The target is (3R)-hydroxymyristoyl-ACP dehydratase from Telmatospirillum sp.

Target sequence: MTAPPPVRAVSRPAPGSALVLLDLPADHPAFAGHFPGRPVLPGVLQTHWALALGDELLGTGCRAAGDFQVKFRRVIGPGAGLELHLHHDADRRSLTFEYRQDGETAAQGRVRLDGAAP

Starting minibinder: GPKPPEVIVLGPDLEFFFVGEEDAYTFVVKAKTKNGLEILKVLRIVLDYIEMFDGGGDYQITVTVTPRLKKDDDDDDVYEFKLHVRIEKV

Predicted complex (target, then binder):
Amino acid sequence: MTAPPPVRAVSRPAPGSALVLLDLPADHPAFAGHFPGRPVLPGVLQTHWALALGDELLGTGCRAAGDFQVKFRRVIGPGAGLELHLHHDADRRSLTFEYRQDGETAAQGRVRLDGAAP
Amino acid sequence: GPKPPEVIVLGPDLEFFFVGEEDAYTFVVKAKTKNGLEILKVLRIVLDYIEMFDGGGDYQITVTVTPRLKKDDDDDDVYEFKLHVRIEKV
Repeated sequence: MTAPPPVRAVSRPAPGSALVLLDLPADHPAFAGHFPGRPVLPGVLQTHWALALGDELLGTGCRAAGDFQVKFRRVIGPGAGLELHLHHDADRRSLTFEYRQDGETAAQGRVRLDGAAP
Repeated sequence: GPKPPEVIVLGPDLEFFFVGEEDAYTFVVKAKTKNGLEILKVLRIVLDYIEMFDGGGDYQITVTVTPRLKKDDDDDDVYEFKLHVRIEKV
């Protein structure tokens, strides 16, 4: 899996929460072959990066999960304005995330972290 | 809309098959491990296929992955992941 892109900035608006600003230039490896003439951030990478950054920034302890729901609402393309909003609810053992680009929600998801899946 | 392959084998411990519905698709992924890396491999294949086909962002895609632990004939743990993909025009 392609690693998360370099983080431009992180803010922590509340306990258990992080706002991550990501830079995705058009030549970023995430767009390689996906797709010629039409760069689209792969949905699998959106999910993977949310898990990895959630663990790194919020201490979830999980970089892979088999119990989740993700909705992809808009294509994420190259640009400097990609936001990843993360929230770790330790009591519910969940990570929620939202990608925003150009003032719109592009994707959102909820991941159960307890490893009950298998 | 896009239609995933009926059966894909990704390795000795991972295979899935397609169970189609009118506006949603269900894949059952069998894996010998409990971590989610195997499901991400399947999700990559399915989503890359759909995303290649949906060039204009005319659709919303909802992915739900639900795990279930089972026993095989030898009483060994086998992990089943239900991958439900709903594709809706917006």

All structures and changes in binding described here are computed predictions, with no measurement to confirm them.

## Candidate 1

The binder takes serine in place of Asp48, asparagine in place of Glu51, proline in place of Asp54 and isoleucine in place of Val65. The calculation strongly disfavors this and yields no reliable pose. Both original helix acids, Asp48 and Glu51, hydrogen-bond to the target's His34, so removing them together may weaken an anchor.

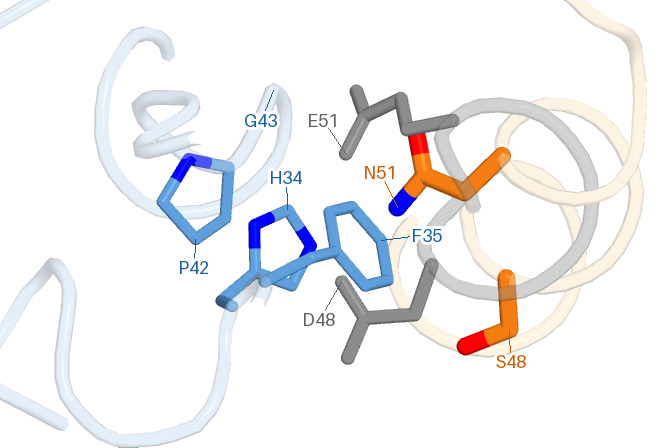
Asn51 and Ser48 near the target's His34 and Phe35, with old side chains gray, new ones orange and target residues blue. Each close-up shows one of several predicted models, with close polar atoms joined by dashes; the discussion ignores those that don't recur across predictions.

## Candidate 2

Methionine in place of Ile39, glutamate in place of Leu43 and serine in place of Glu51, all on the binder's helix, are heavily disfavored. The pose shifts, and positions 48 and 51 both lose their hydrogen bonds to the target's His34. Glu43 still lies against the target's Phe68, probably a poor setting for a charge.

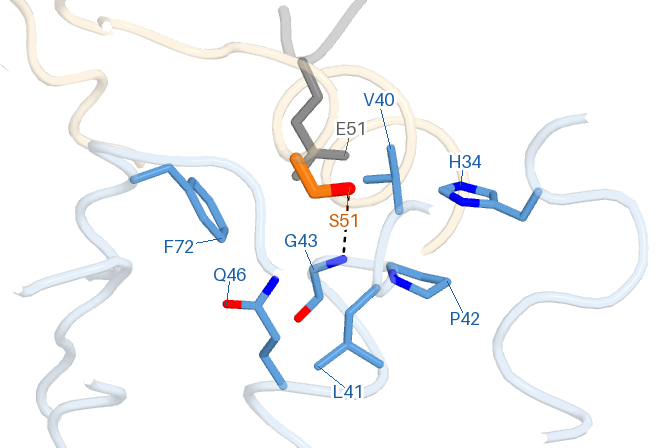
Ser51 near the target's His34, Pro42 and Gly43, with the old binder overlaid on the new pose.

## Candidate 3

Next come valine in place of Ile61, leucine in place of Val65 and isoleucine in place of Tyr79. The set is strongly disfavored, and the binder cannot be placed with confidence. The original residues rest on the target's Phe72, Phe68 and Pro118, respectively. All stay hydrophobic, so shape may be what matters.

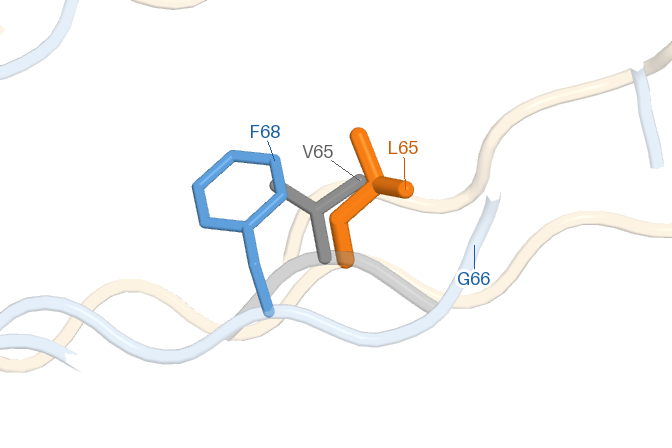
Leu65 beside the target's Gly66 and Phe68.

## Candidate 4

With leucine in place of Lys34, glutamine in place of Glu51 and alanine in place of Gln60, the binder is disfavored, plainly though less severely. Gln51 still packs against the target's His34 and Phe35 but no longer hydrogen-bonds to the histidine, hinting that an acid suits this spot. Ala60 only grazes the target's Arg73, and position 34 trades the target's Pro118 for Ala65.

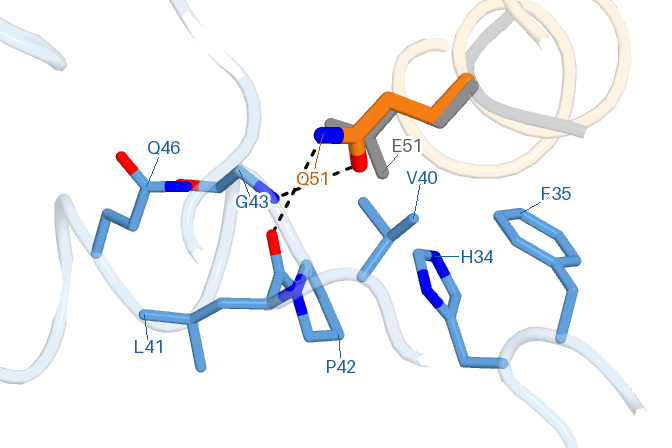
Gln51 among the target's His34, Phe35, Leu41 and Gly43.

## Candidate 5

This candidate has glutamine in place of Ile39, phenylalanine in place of Leu40, methionine in place of Glu51 and tyrosine in place of Phe81. It is sharply disfavored, with no dependable pose. Methionine cannot reproduce Glu51's side-chain hydrogen bonds, and a ring may be too bulky where Leu40 meets the target's Val44.

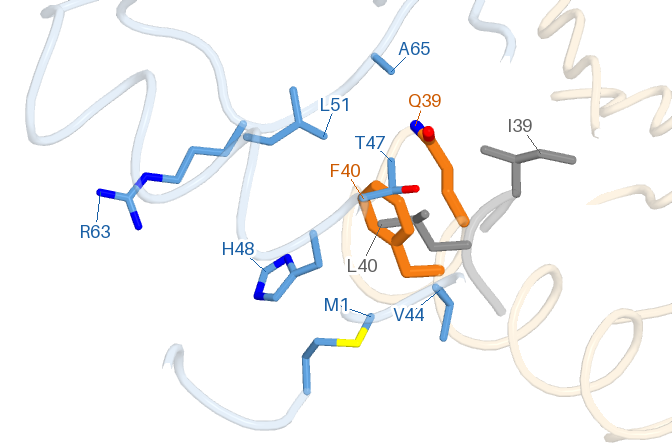
Phe40 and Gln39 near the target's Val44, His48 and Ala65.

## Candidate 6

The calculation strongly disfavors methionine in place of Leu37, glutamate in place of Gln60 and glutamine in place of Ile61. No trustworthy pose emerges. In the baseline, the binder's Ile61 pairs with the backbone of the target's Phe72 and packs against that residue, a role that polar glutamine may fill poorly.

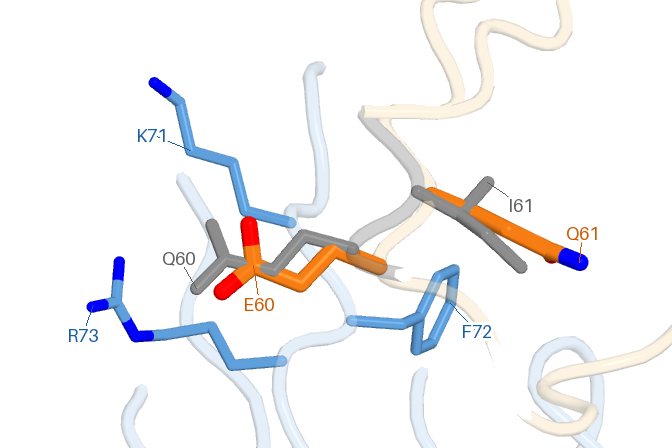
Gln61 and Glu60 opposite the target's Lys71, Phe72 and Arg73.

## Candidate 7

Glutamate in place of Gly55, lysine in place of Pro67 and histidine in place of Phe81 leave the binder heavily disfavored. Its positions 65, 67 and 81 all stop packing on the target's Gly66, and Lys67 only brushes the target's Asp67. Glu55 finds no lasting partner to compensate.

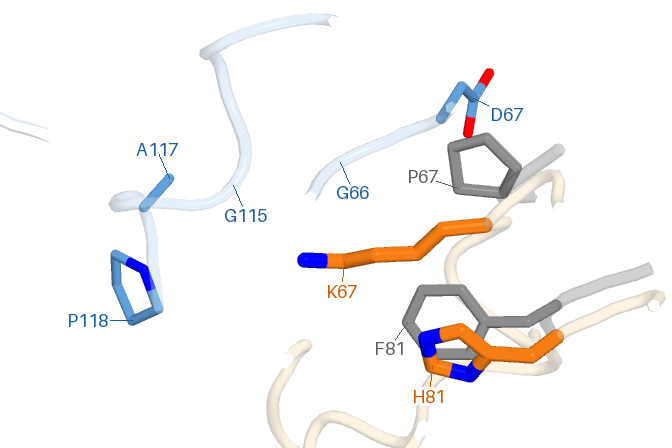
Lys67 and His81 near the target's Gly66, Asp67 and Pro118.

## Candidate 8

Here the mutations are tyrosine in place of Arg44, alanine in place of Gly55 and arginine in place of Val63. They are strongly disfavored, leaving the pose uncertain. The binder's Val63 sits midway along a strand paired with the target's, opposite Val70, where a long, charged side chain may be hard to accommodate.

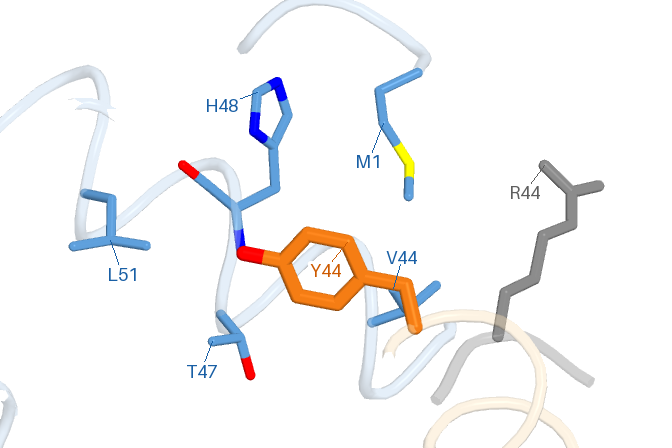
Tyr44 near the target's Val44 and His48, with the variant overlaid on the earlier pose.

## Candidate 9

The binder gets leucine in place of Ile39, asparagine in place of Asp48, arginine in place of Gln60 and proline in place of Val63. This is sharply disfavored and gives no credible pose. Proline lacks the amide hydrogen used in strand pairing, which could break the link to the target's Val70. Arg60 would also bring positive charge near the target's Arg73.

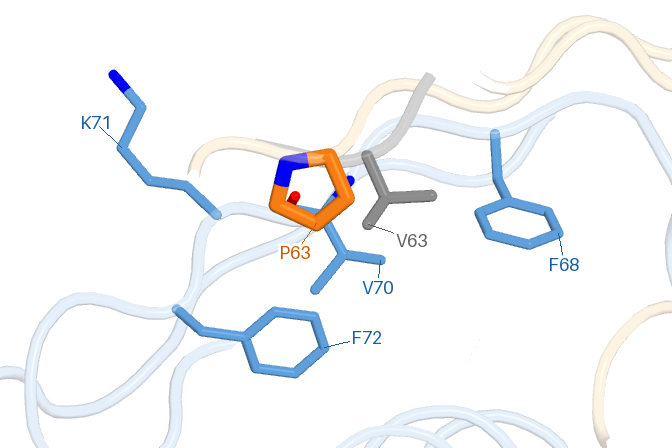
Pro63 opposite the target's Val70, with the variant overlaid on the earlier pose.

## Candidate 10

Aspartate in place of Glu51, phenylalanine in place of Val65 and lysine in place of Pro67 are favored by the calculation, and all three enter the baseline.

The pose shifts. The shorter helix acid, Asp51, keeps hydrogen bonds to the target's His34 and Gly43 backbone and adds packing on Pro42. On the strand, Phe65 retains pairing and packing with the target's Phe68, while Lys67 bonds through its backbone to the target's Asp67. The binder's Gly57 also pairs with the target's Arg73, extending the backbone contacts. No single mutation can claim the gain, and Lys67 also appeared in the disfavored candidate 7.

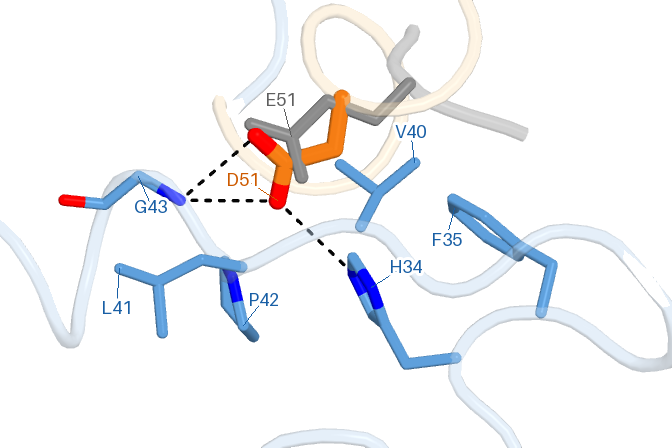
Asp51 among the target's His34, Phe35, Pro42 and Gly43.

## Candidate 11

The new baseline receives isoleucine in place of Leu47, glutamine in place of Met52, tyrosine in place of Phe53 and serine in place of Gly56. The result is strongly disfavored. Ile47 loses the target's Phe72, Gln52 gives up the target's Phe35 and Arg38, and the binder's Gly57 comes unpaired. Leucine and methionine may simply reach those aromatic rings better.

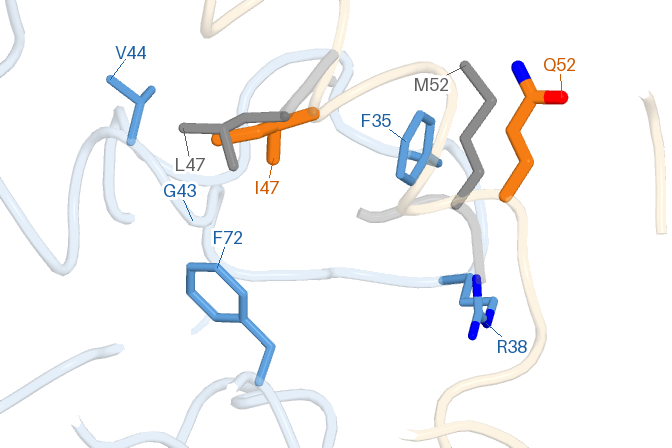
Ile47 and Gln52 with the target's Phe35, Val44 and Phe72.

## Candidate 12

Asparagine in place of Lys41, isoleucine in place of Thr64, asparagine in place of Phe65 and lysine in place of Thr66 are heavily disfavored, with no convincing pose. Isoleucine lacks the hydroxyl that lets Thr64 bond to the target's Gln69, and Asn65 offers the target's Phe68 little hydrophobic surface. Either could contribute.

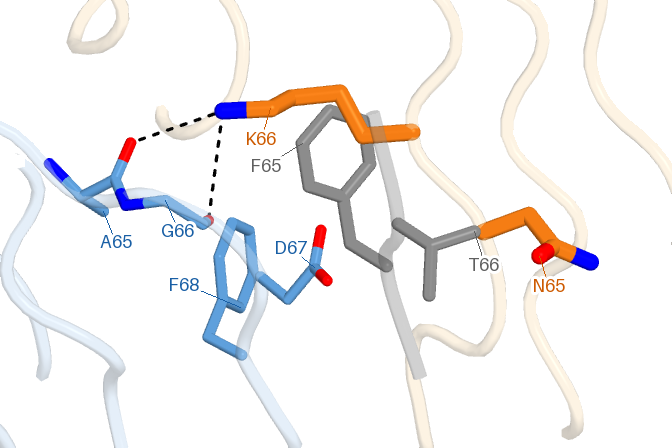
Asn65 and Lys66 beside the target's Asp67 and Phe68.

## Candidate 13

This candidate combines glutamate in place of Lys3, serine in place of Gly20, leucine in place of Gly55 and glutamate in place of Gln60. The calculation favors it, and it becomes the baseline.

Where loop residue Gly55 had no stable contact, Leu55 packs against the target's Phe72, Arg73 and Arg74 and pairs with the Val75 backbone. Glu60 keeps glutamine's packing and adds salt bridges to the target's Lys71 and Arg73. Since the binder's Glu3 and Ser20 make no lasting target contact, Leu55 and Glu60 are the likelier contributors. Still, Glu60 did not rescue candidate 6, so context appears to matter.

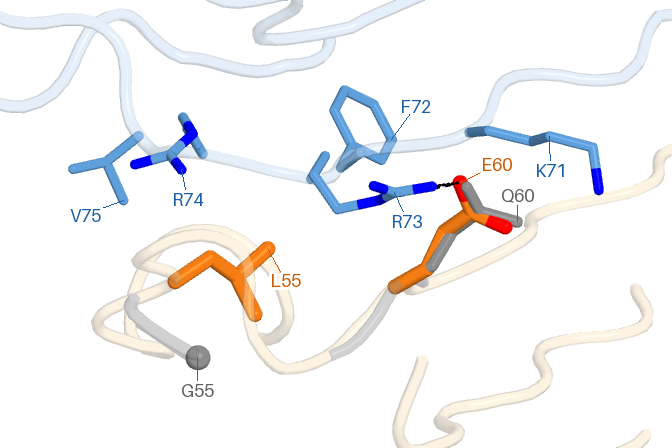
Glu60 and Leu55 along the target's Lys71 to Val75.

## Candidate 14

Adding arginine in place of Thr33, leucine in place of Asp54 and lysine in place of Asp58 is strongly disfavored. Leu54 reaches the target's Phe72, but the binder's Leu47 and Leu55 both lose it, suggesting displacement of useful packing. Neither new basic residue holds a target contact, and the extra positive charge may suit this arginine-rich region poorly.

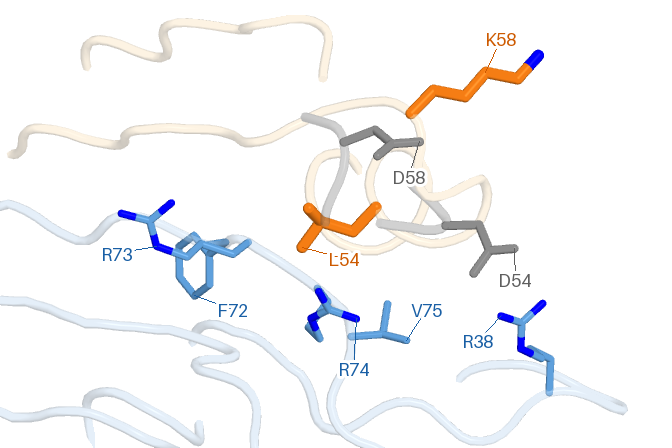
Leu54 and Lys58 near the target's Phe72, Arg73 and Arg74.

## Candidate 15

With phenylalanine in place of Leu47, isoleucine in place of Asp51, phenylalanine in place of Val63 and leucine in place of Thr64, the binder is sharply disfavored. Ile51 and Leu64 forfeit hydrogen bonds to the target's His34, Gly43 and Gln69. Phe47 meets the target's Phe68 but leaves Phe72, and the binder's Leu55 loses its packing. Hydrophobic bulk seems a poor substitute for those polar contacts.

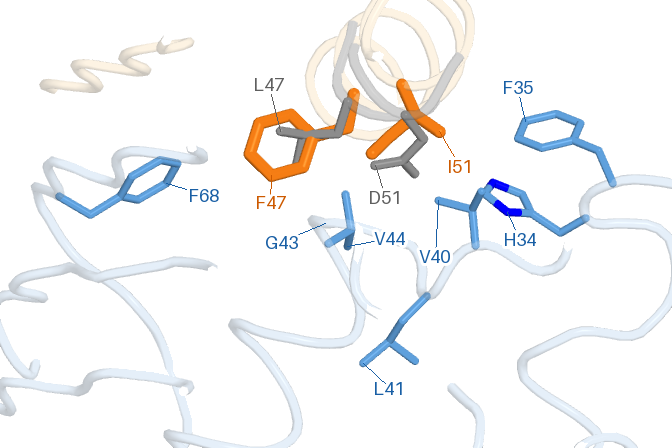
Ile51 and Phe47 near the target's His34, Val40, Val44 and Phe68.

## Candidate 16

Valine in place of Asp48, serine in place of Thr62 and leucine in place of Phe65 are strongly disfavored by the calculation. Val48 gains the target's Phe35 and Leu65 keeps Phe68, but Ser62 loses threonine's packing and its hydrogen bond to the target's Lys71. The binder's Leu55 and Gly57 also lose their backbone pairing, which the local changes do not readily explain.

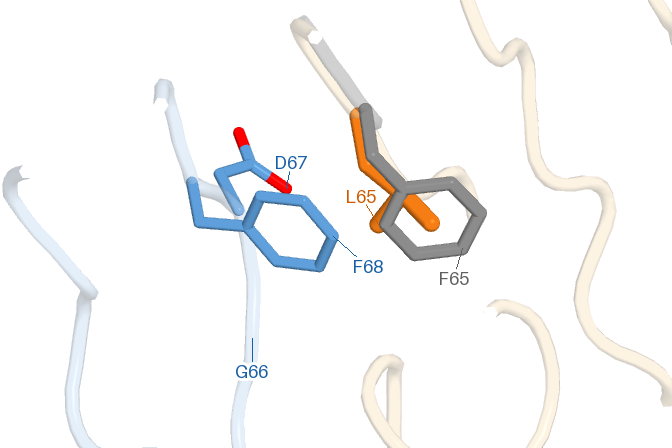
Leu65 beside the target's Gly66, Asp67 and Phe68.

## What the predictions favor

The best design is candidate 13, which carries the mutations of candidate 10. It has a confidently modelled interface and is greatly favored over the starting binder.

Final sequence: GPEPPEVIVLGPDLEFFFVSEEDAYTFVVKAKTKNGLEILKVLRIVLDYIDMFDLGGDYEITVTFTKRLKKDDDDDDVYEFKLHVRIEKV

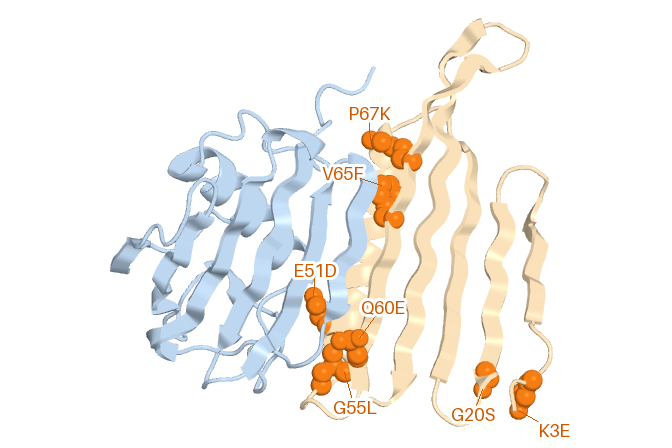
The final complex, with the target pale blue, the binder pale orange and side chains that differ from the start as orange spheres.

Because mutations always came in groups, preferences at single positions are inferences. The predictions favor a binder strand paired with the target's Phe68, Val70 and Phe72, using hydrophobic Phe65, Val63 and Ile61. Between them, the binder's Thr62 and Thr64 supply hydrogen bonds to the target's Lys71 and Gln69, and Glu60 complements the target's Lys71 and Arg73.

On the binder's helix, they favor a short acid at 51 for the target's His34 and Gly43, with Leu43, Leu47 and Met52 covering the target's Phe68, Phe72 and Phe35. In the following loop, Leu55 adds packing while Gly56 and Gly57 make backbone hydrogen bonds.

The changes to avoid are a neutral residue at binder position 51, polar side chains at these hydrophobic contacts, proline in the middle of the paired strand, and added bulk or positive charge around Leu55.